User: The target is a gamma-glutamylcyclotransferase family protein.

Target sequence: MTDRSLPFFVYGTLRPGQRNHAHFLGGHCARIQPAVLPGALLHEGPGYPYLVADPDPRRRVHGELVTVRPGEFAQVLAALDLLEECRPDGSGLYVRRPLPVTVTTADSSTDTGATGTPGPGPTEQVTAWVYLAGPDEAARLRANPAPIASGSWPDPR

Starting binder: GVSEEDIKILRKFAKRALWEVKLYAEMGVIDKPFIGDAAEIVKKYSKYSGNETLKEIIDTKNEIVNSEGYSEEEIKKLMEKLKELSEKFLAQ

A model of the two together, with the target as the first chain:
């Protein structure tokens, strides 16, 4: 069964400038846009963050929405699932879910000559593939939280 | 001794090692933070440190992490060793 061709929301080592971006996403992206995932928390991990769902929709994780170049989705998906240990049975380090994310800078905000408010108000809400902490890691984090209060990894503070 | 929860964690660690071998074989990537966790696991579960296969897994993972300058052939041999050891541990 083929997974839907959706963009990816990246918030950790796959973010531009982080250690896995160039190898796994470099040259494969048609678009990279700043974005936020509502209803989620970041937790500090051993050199990479964990993301868990949170019932409070005001909790936000900052990252980027990555749209893969036409014809490259299947190979990128396979490579990312491998990197993240996203196993078909859900037992890996991460699981992958389609979740709504909000683009925080619309494409119209890149118009030259505009000096006022960036494009219209709330920008496009897009369903994206998101890697979340697998069930064992999520359970550990509920018992021993390591929240990144800024919602951004690396934590800018 | 070693609790059931500790054994579950150690078996998951070995399954992770097999996945890391697969990542290297398919993508040529060594993700050092994942591989480097072995020393903390052994330290935490010192009672299980008498398991020779687990010790060899840890030693092999540590060598892979410190393999800067190794040839591709040398790294492939380490990965094959890691695979064999991890499969052996999981068969126990």
């Amino acid at each position: 069964m083929t997974d839907r061709s959706l963009p990816f929301f990246v918030y950790g080592t796959l973010r531009p400038g982080q250690r896995n971006h160039a190898h796994f996403l470099g040259g494969h992206c048609a678009r990279i846009q700043p974005a936020v995932l509502p209803g989620a928390l970041l937790h500090e991990g051993p050199g990479y963050p964990y993301l868990v769902a949170d019932p409070d929709p005001r909790r936000r994780v900052h990252g980027e929405l990555v749209t893969v170049r036409p014809g490259e989705f299947a190979q990128v998906l396979a490579a990312l699932d491998l990197l993240e240990e996203c196993r078909p049975d859900g037992s890996g380090l991460y699981v992958r879910r389609p979740l709504p994310v909000t683009v925080t800078t619309a494409d119209s905000s890149t118009d030259t000559g505009a000096t006022g408010t960036p494009g219209p108000g709330p920008t496009e809400q897009v369903t994206a593939w998101v890697y979340l902490a697998g069930p064992d890691e999520a359970a550990r984090l509920r018992a021993n939280p390591a929240p990144i209060a800024s919602g951004s990894w690396p934590d800018p503070r | 001794g070693v609790s059931e929860e500790d054994i579950k964690i150690l078996r998951k660690f070995a399954k992770r090692a097999l996945w890391e071998v697969k990542l290297y074989a398919e993508m040529g990537v060594i993700d050092k933070p994942f591989i480097g966790d072995a020393a903390e696991i052994v330290k935490k579960y010192s009672k299980y440190s008498g398991n020779e296969t687990l010790k060899e897994i840890i030693d092999t993972k540590n060598e892979i992490v410190n393999s800067e300058g190794y040839s591709e052939e040398e790294i492939k041999k380490l990965m094959e060793k890691l695979k064999e050891l991890s499969e052996k541990f999981l068969a126990q």

All structures and binding outcomes here are computed, not measured.

How does R16I/L23I affect the predicted favourability of binding?

Reply: It drops sharply. In the parent, the starting design, binder Arg16 forms a salt bridge with target Glu85, and binder Leu23 rests against target Leu82. The mutant cannot be placed reliably on the target. Isoleucine cannot supply arginine's charge, but either edit could be responsible.

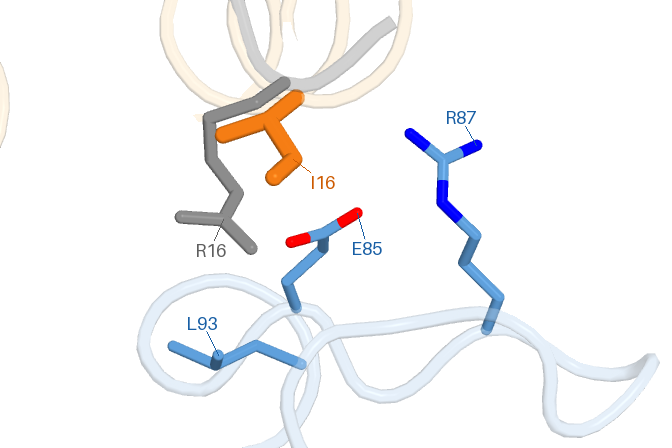
R16I laid onto the parent's pose, with the old side chain gray, the new one orange, and target Glu85, Arg87 and Leu93 blue. Each close-up shows one of several predicted models, with close polar atoms joined by dashes; a bond that most other predictions lack is treated as absent in the text.

User: Would E20R/N62K strengthen the binder's grip?

Reply: Yes, it is predicted to, and this mutant becomes the parent. Neither position touches the target consistently before or after, so their contacts don't explain the gain. Both edits add positive charge, which might suit the target's nearby acidic residues.

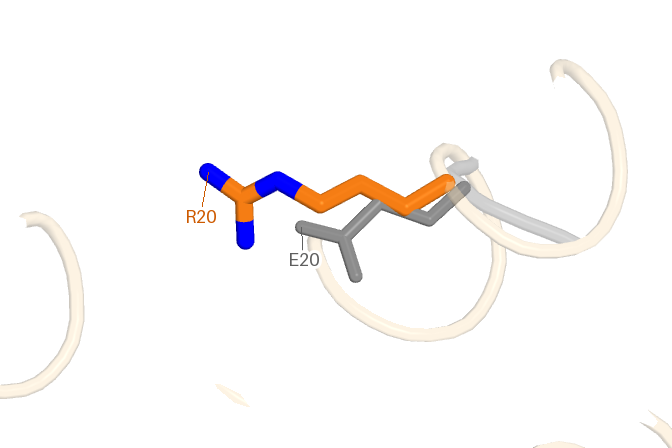
E20R, with no target residue close enough to draw.

User: Is L23F/V29Q a downgrade from the parent?

Reply: Yes, a large predicted downgrade. Binder Phe23 meets target Phe24, Leu82 and Leu83, as leucine did, but binder Gln29 keeps only His23 of valine's partners, losing Phe24. Binder Met27 trades target Ala79 and its backbone hydrogen bond to His23 for contact with Leu82. Extra bulk or polarity may disturb this largely hydrophobic patch.

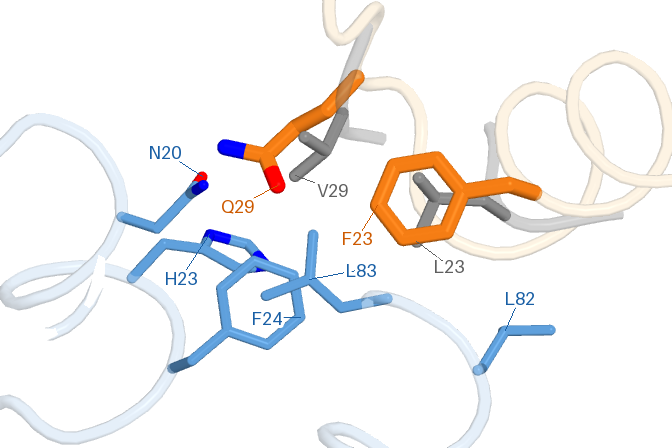
L23F/V29Q beside target His23, Phe24, Leu82 and Leu83.

User: Is L23W/D31L a stronger binder?

Reply: No, it is predicted to be much weaker, with no dependable bound arrangement. Tryptophan may be too large for binder Leu23's place, while replacing binder Asp31 removes the charge that paired with target Arg19. The effects cannot be separated.

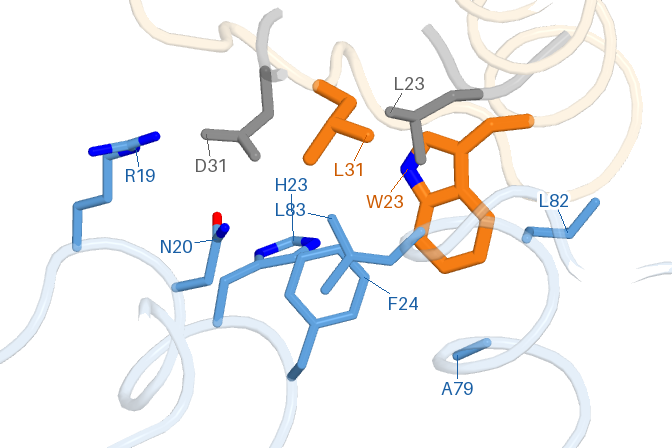
L23W/D31L among target Arg19, Phe24, Leu82 and Leu83.

User: I only have budget for mutants that improve binding. Does R16N/D37N qualify?

Reply: It doesn't; predicted binding goes down. Binder Arg16 lay against target Glu85 and Leu93 and paired with Glu85's charge; the shorter, neutral asparagine offers only a hydrogen bond to Glu85. Binder Asn37 also loses aspartate's hydrogen bond to target Tyr48. Both losses could matter.

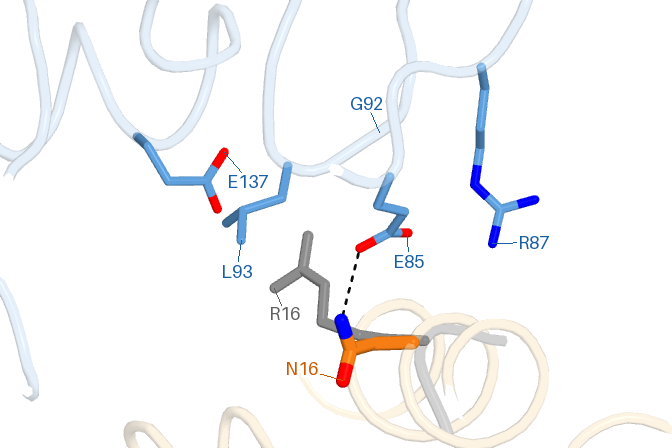
R16N near target Glu85 and Leu93.

User: Would R16L/E26K outcompete the parent?

Reply: No, it is expected to lose by a wide margin. Binder Leu16 touches target Glu85 but gives up the salt bridge and the Leu93 contact. Binder Lys26 leans on target Leu82, as glutamate did, and binder Asp37 gains a hydrogen bond to target Tyr50. The lost charge pair is a likely cause, though the charge reversal at 26 may contribute.

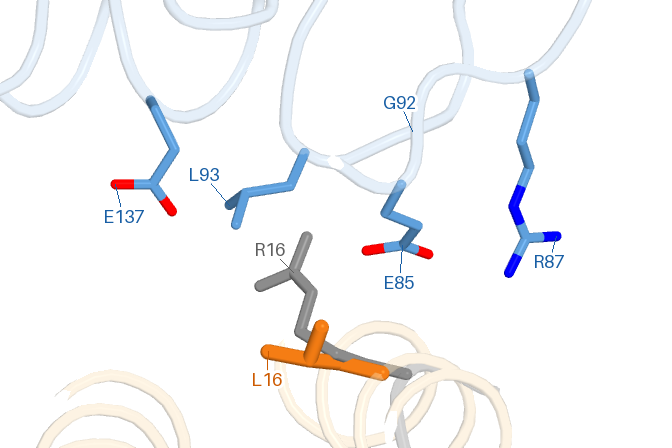
R16L near target Glu85 and Leu93.

User: What does K12Y/D37E do to the favourability of binding?

Reply: It falls steeply in the prediction. Binder Lys12 had a salt bridge with target Asp136 and a hydrogen bond to the backbone of Ser91; tyrosine merely rests on Asp136. Binder Glu37 keeps the bond to target Tyr48 and adds Tyr50 and Pro46, so suspicion falls more on losing the lysine.

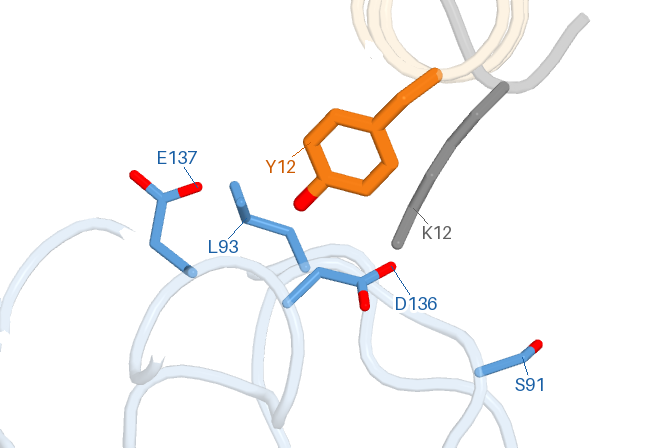
K12Y near target Ser91 and Asp136.

User: Would K12L/E40D tighten the grip?

Reply: No, the modelled grip is far weaker. Binder Leu12 touches target Asp136 but makes neither of lysine's polar bonds, and binder Met27 loses its links to target His23 and Ala79. Binder position 40 has no lasting contact either way, which again suggests that position 12 needs positive charge.

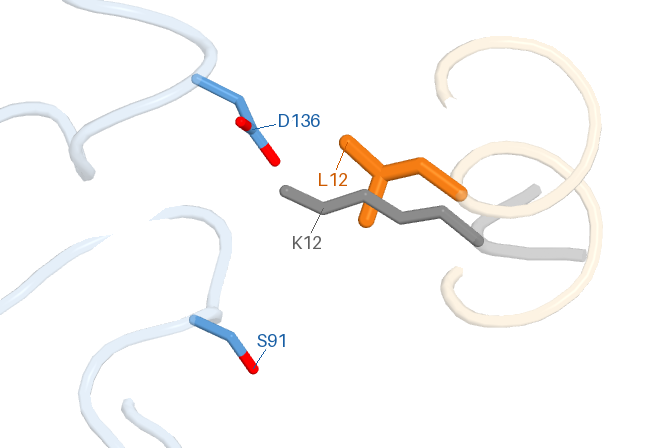
K12L near target Ser91 and Asp136.

User: Should E26F/K32I count as a downgrade?

Reply: Yes, a large one by prediction. Binder Phe26 keeps glutamate's contact with target Leu82 and adds Ala79. Binder Ile32 reaches target Arg19, where lysine had no regular partner. These added contacts don't explain the loss.

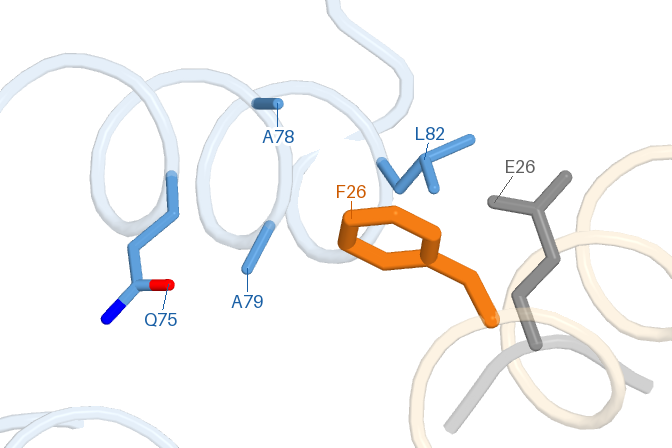
E26F near target Ala79 and Leu82.

User: Does K12R/L23T bind more strongly?

Reply: No, it is predicted to bind about as well, and the parent stays. Binder Arg12 preserves the salt bridge with target Asp136, though not the Ser91 bond. Binder Thr23 gives up target Phe24 and Leu83 but still touches Leu82 and hydrogen-bonds to its backbone. Binder Phe34 picks up target Leu83 and Tyr94, while binder Met27 swaps its His23 bond for Leu82 contact. Gains and losses may cancel.

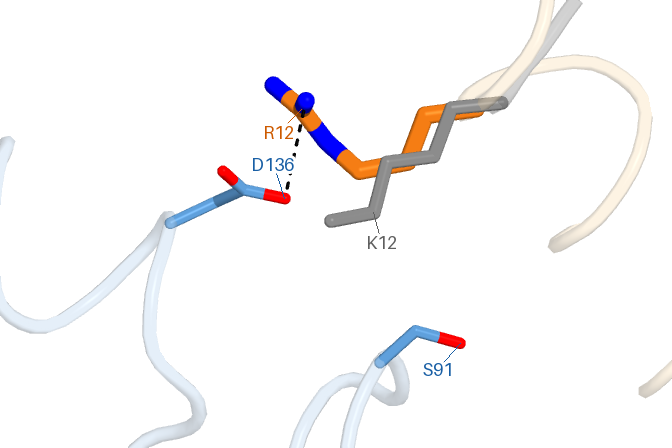
K12R near target Ser91 and Asp136.

User: Does K32E/P33N earn a place in a budget reserved for improvements?

Reply: It doesn't; computed binding declines. Binder Glu32 gains a salt bridge with target Arg19, but binder Asp31 loses its own, so the pairing only moves. Binder Asn33 touches target Tyr48, as proline did. Losing proline's rigidity near the start of the second helix might also cost something.

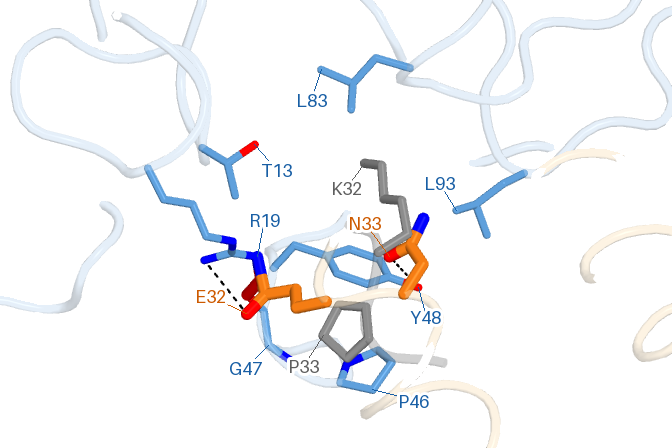
K32E/P33N near target Arg19 and Tyr48.

User: Would K15T/R16E beat the parent to the target?

Reply: No, it is predicted to lose badly, and no convincing complex emerges. In the parent, binder Lys15 makes a backbone hydrogen bond with target Arg87, and binder Arg16 pairs with target Glu85. Glutamate at 16 would face a like charge, a plausible cause, though the threonine may share the blame.

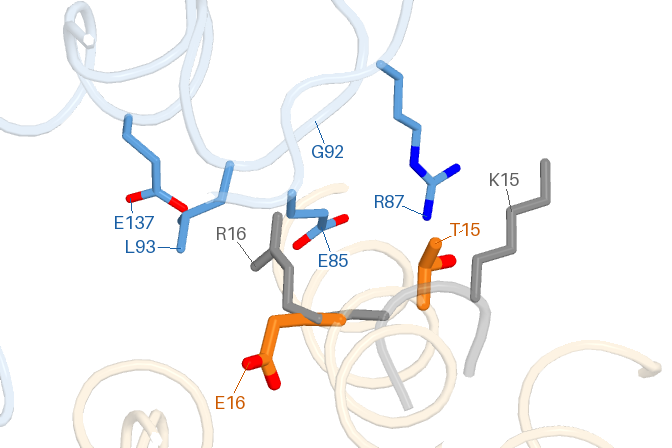
K15T/R16E near target Glu85 and Arg87.

User: How does the favourability of binding respond to M27Q/F34R?

Reply: It rises in the prediction, making this the new parent. Binder Phe34 had no consistent partner in the previous parent. Arginine there forms a salt bridge with target Glu84, hydrogen-bonds to Thr13 and lies against Tyr48 and Leu83, despite the like charge of nearby Arg19. Binder Gln27 loses methionine's contact with target Ala79, but keeps Phe24 and the backbone bond to His23, and adds further hydrogen bonding to His23. Both edits plausibly help by finding polar partners.

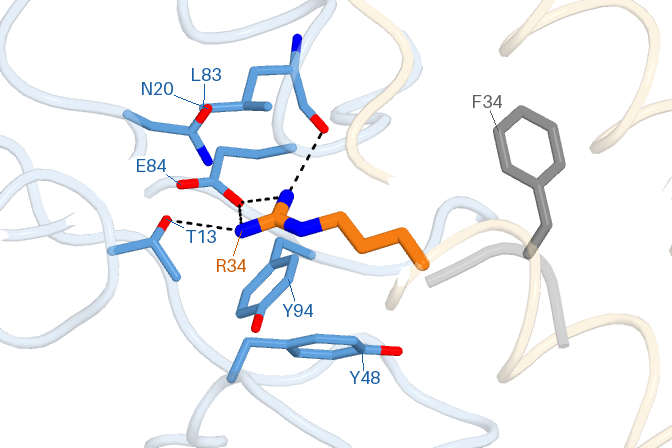
F34R, with the old binder laid onto the new pose, among target Thr13, Tyr48, Leu83 and Glu84.

User: Would R20I/R34N give a firmer hold?

Reply: No, the predicted hold is much weaker, and the mutant finds no reliable placement. In the current parent, binder Arg20 pairs with target Glu85 and binder Arg34 with Glu84. Neither replacement has arginine's charge or reach, which probably matters against these neighbouring glutamates.

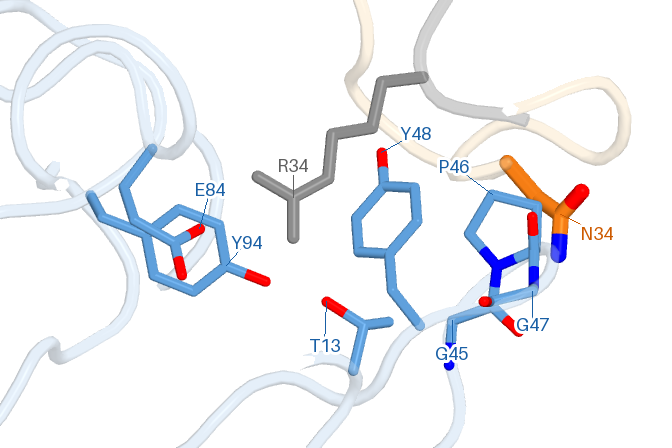
R34N laid onto the parent's pose, near target Thr13, Tyr48 and Glu84.

User: Is R11K/G69D a step down?

Reply: No, it is essentially a lateral move in the prediction, so the parent stays. Neither position engages the target steadily before or after. Binder Lys12 trades its bond to target Ser91 for a salt bridge with Glu137, and binder Arg34 loses target Thr13 and Leu83, with little apparent net effect.

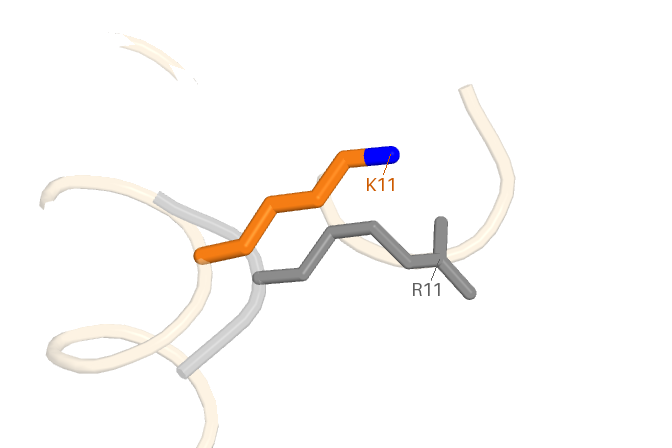
R11K, with no target residue close enough to draw.

User: Which design is best overall?

Reply: The one carrying E20R/M27Q/F34R/N62K. It is predicted to bind far better than the start, with a confidently modelled interface.

Its sequence: GVSEEDIKILRKFAKRALWRVKLYAEQGVIDKPRIGDAAEIVKKYSKYSGNETLKEIIDTKKEIVNSEGYSEEEIKKLMEKLKELSEKFLAQ

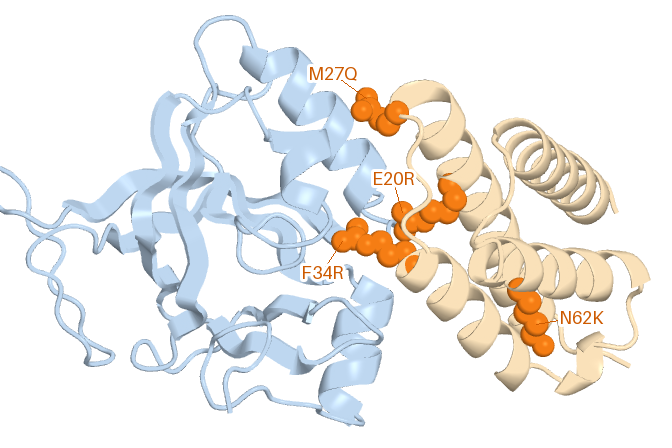
The final complex, with the target pale blue, the binder pale orange and side chains that differ from the start as orange spheres.

User: What does this target want from a binder?

Reply: The predictions favour long, positive side chains facing its acidic residues: lysine or arginine at binder position 12 for target Asp136, arginines at 16 and 20 for Glu85, and arginine at 34 for Glu84.

They also favour covering target Leu82, here with binder Trp19, Lys22, Leu23 and Glu26. Position 23 seems to suit leucine, or possibly threonine. Binder Gln27 supplies hydrogen bonding to target His23, with the small, hydrophobic Val29 against His23 and Phe24. Binder Asp31 offers negative charge to target Arg19, while binder Pro33 and Asp37 meet Tyr48.

The predictions argue against removing those positive charges, putting aromatics or isoleucine at 23, or assuming that extra hydrophobic contact helps. Because every mutant carries paired edits, each single-position preference remains an inference.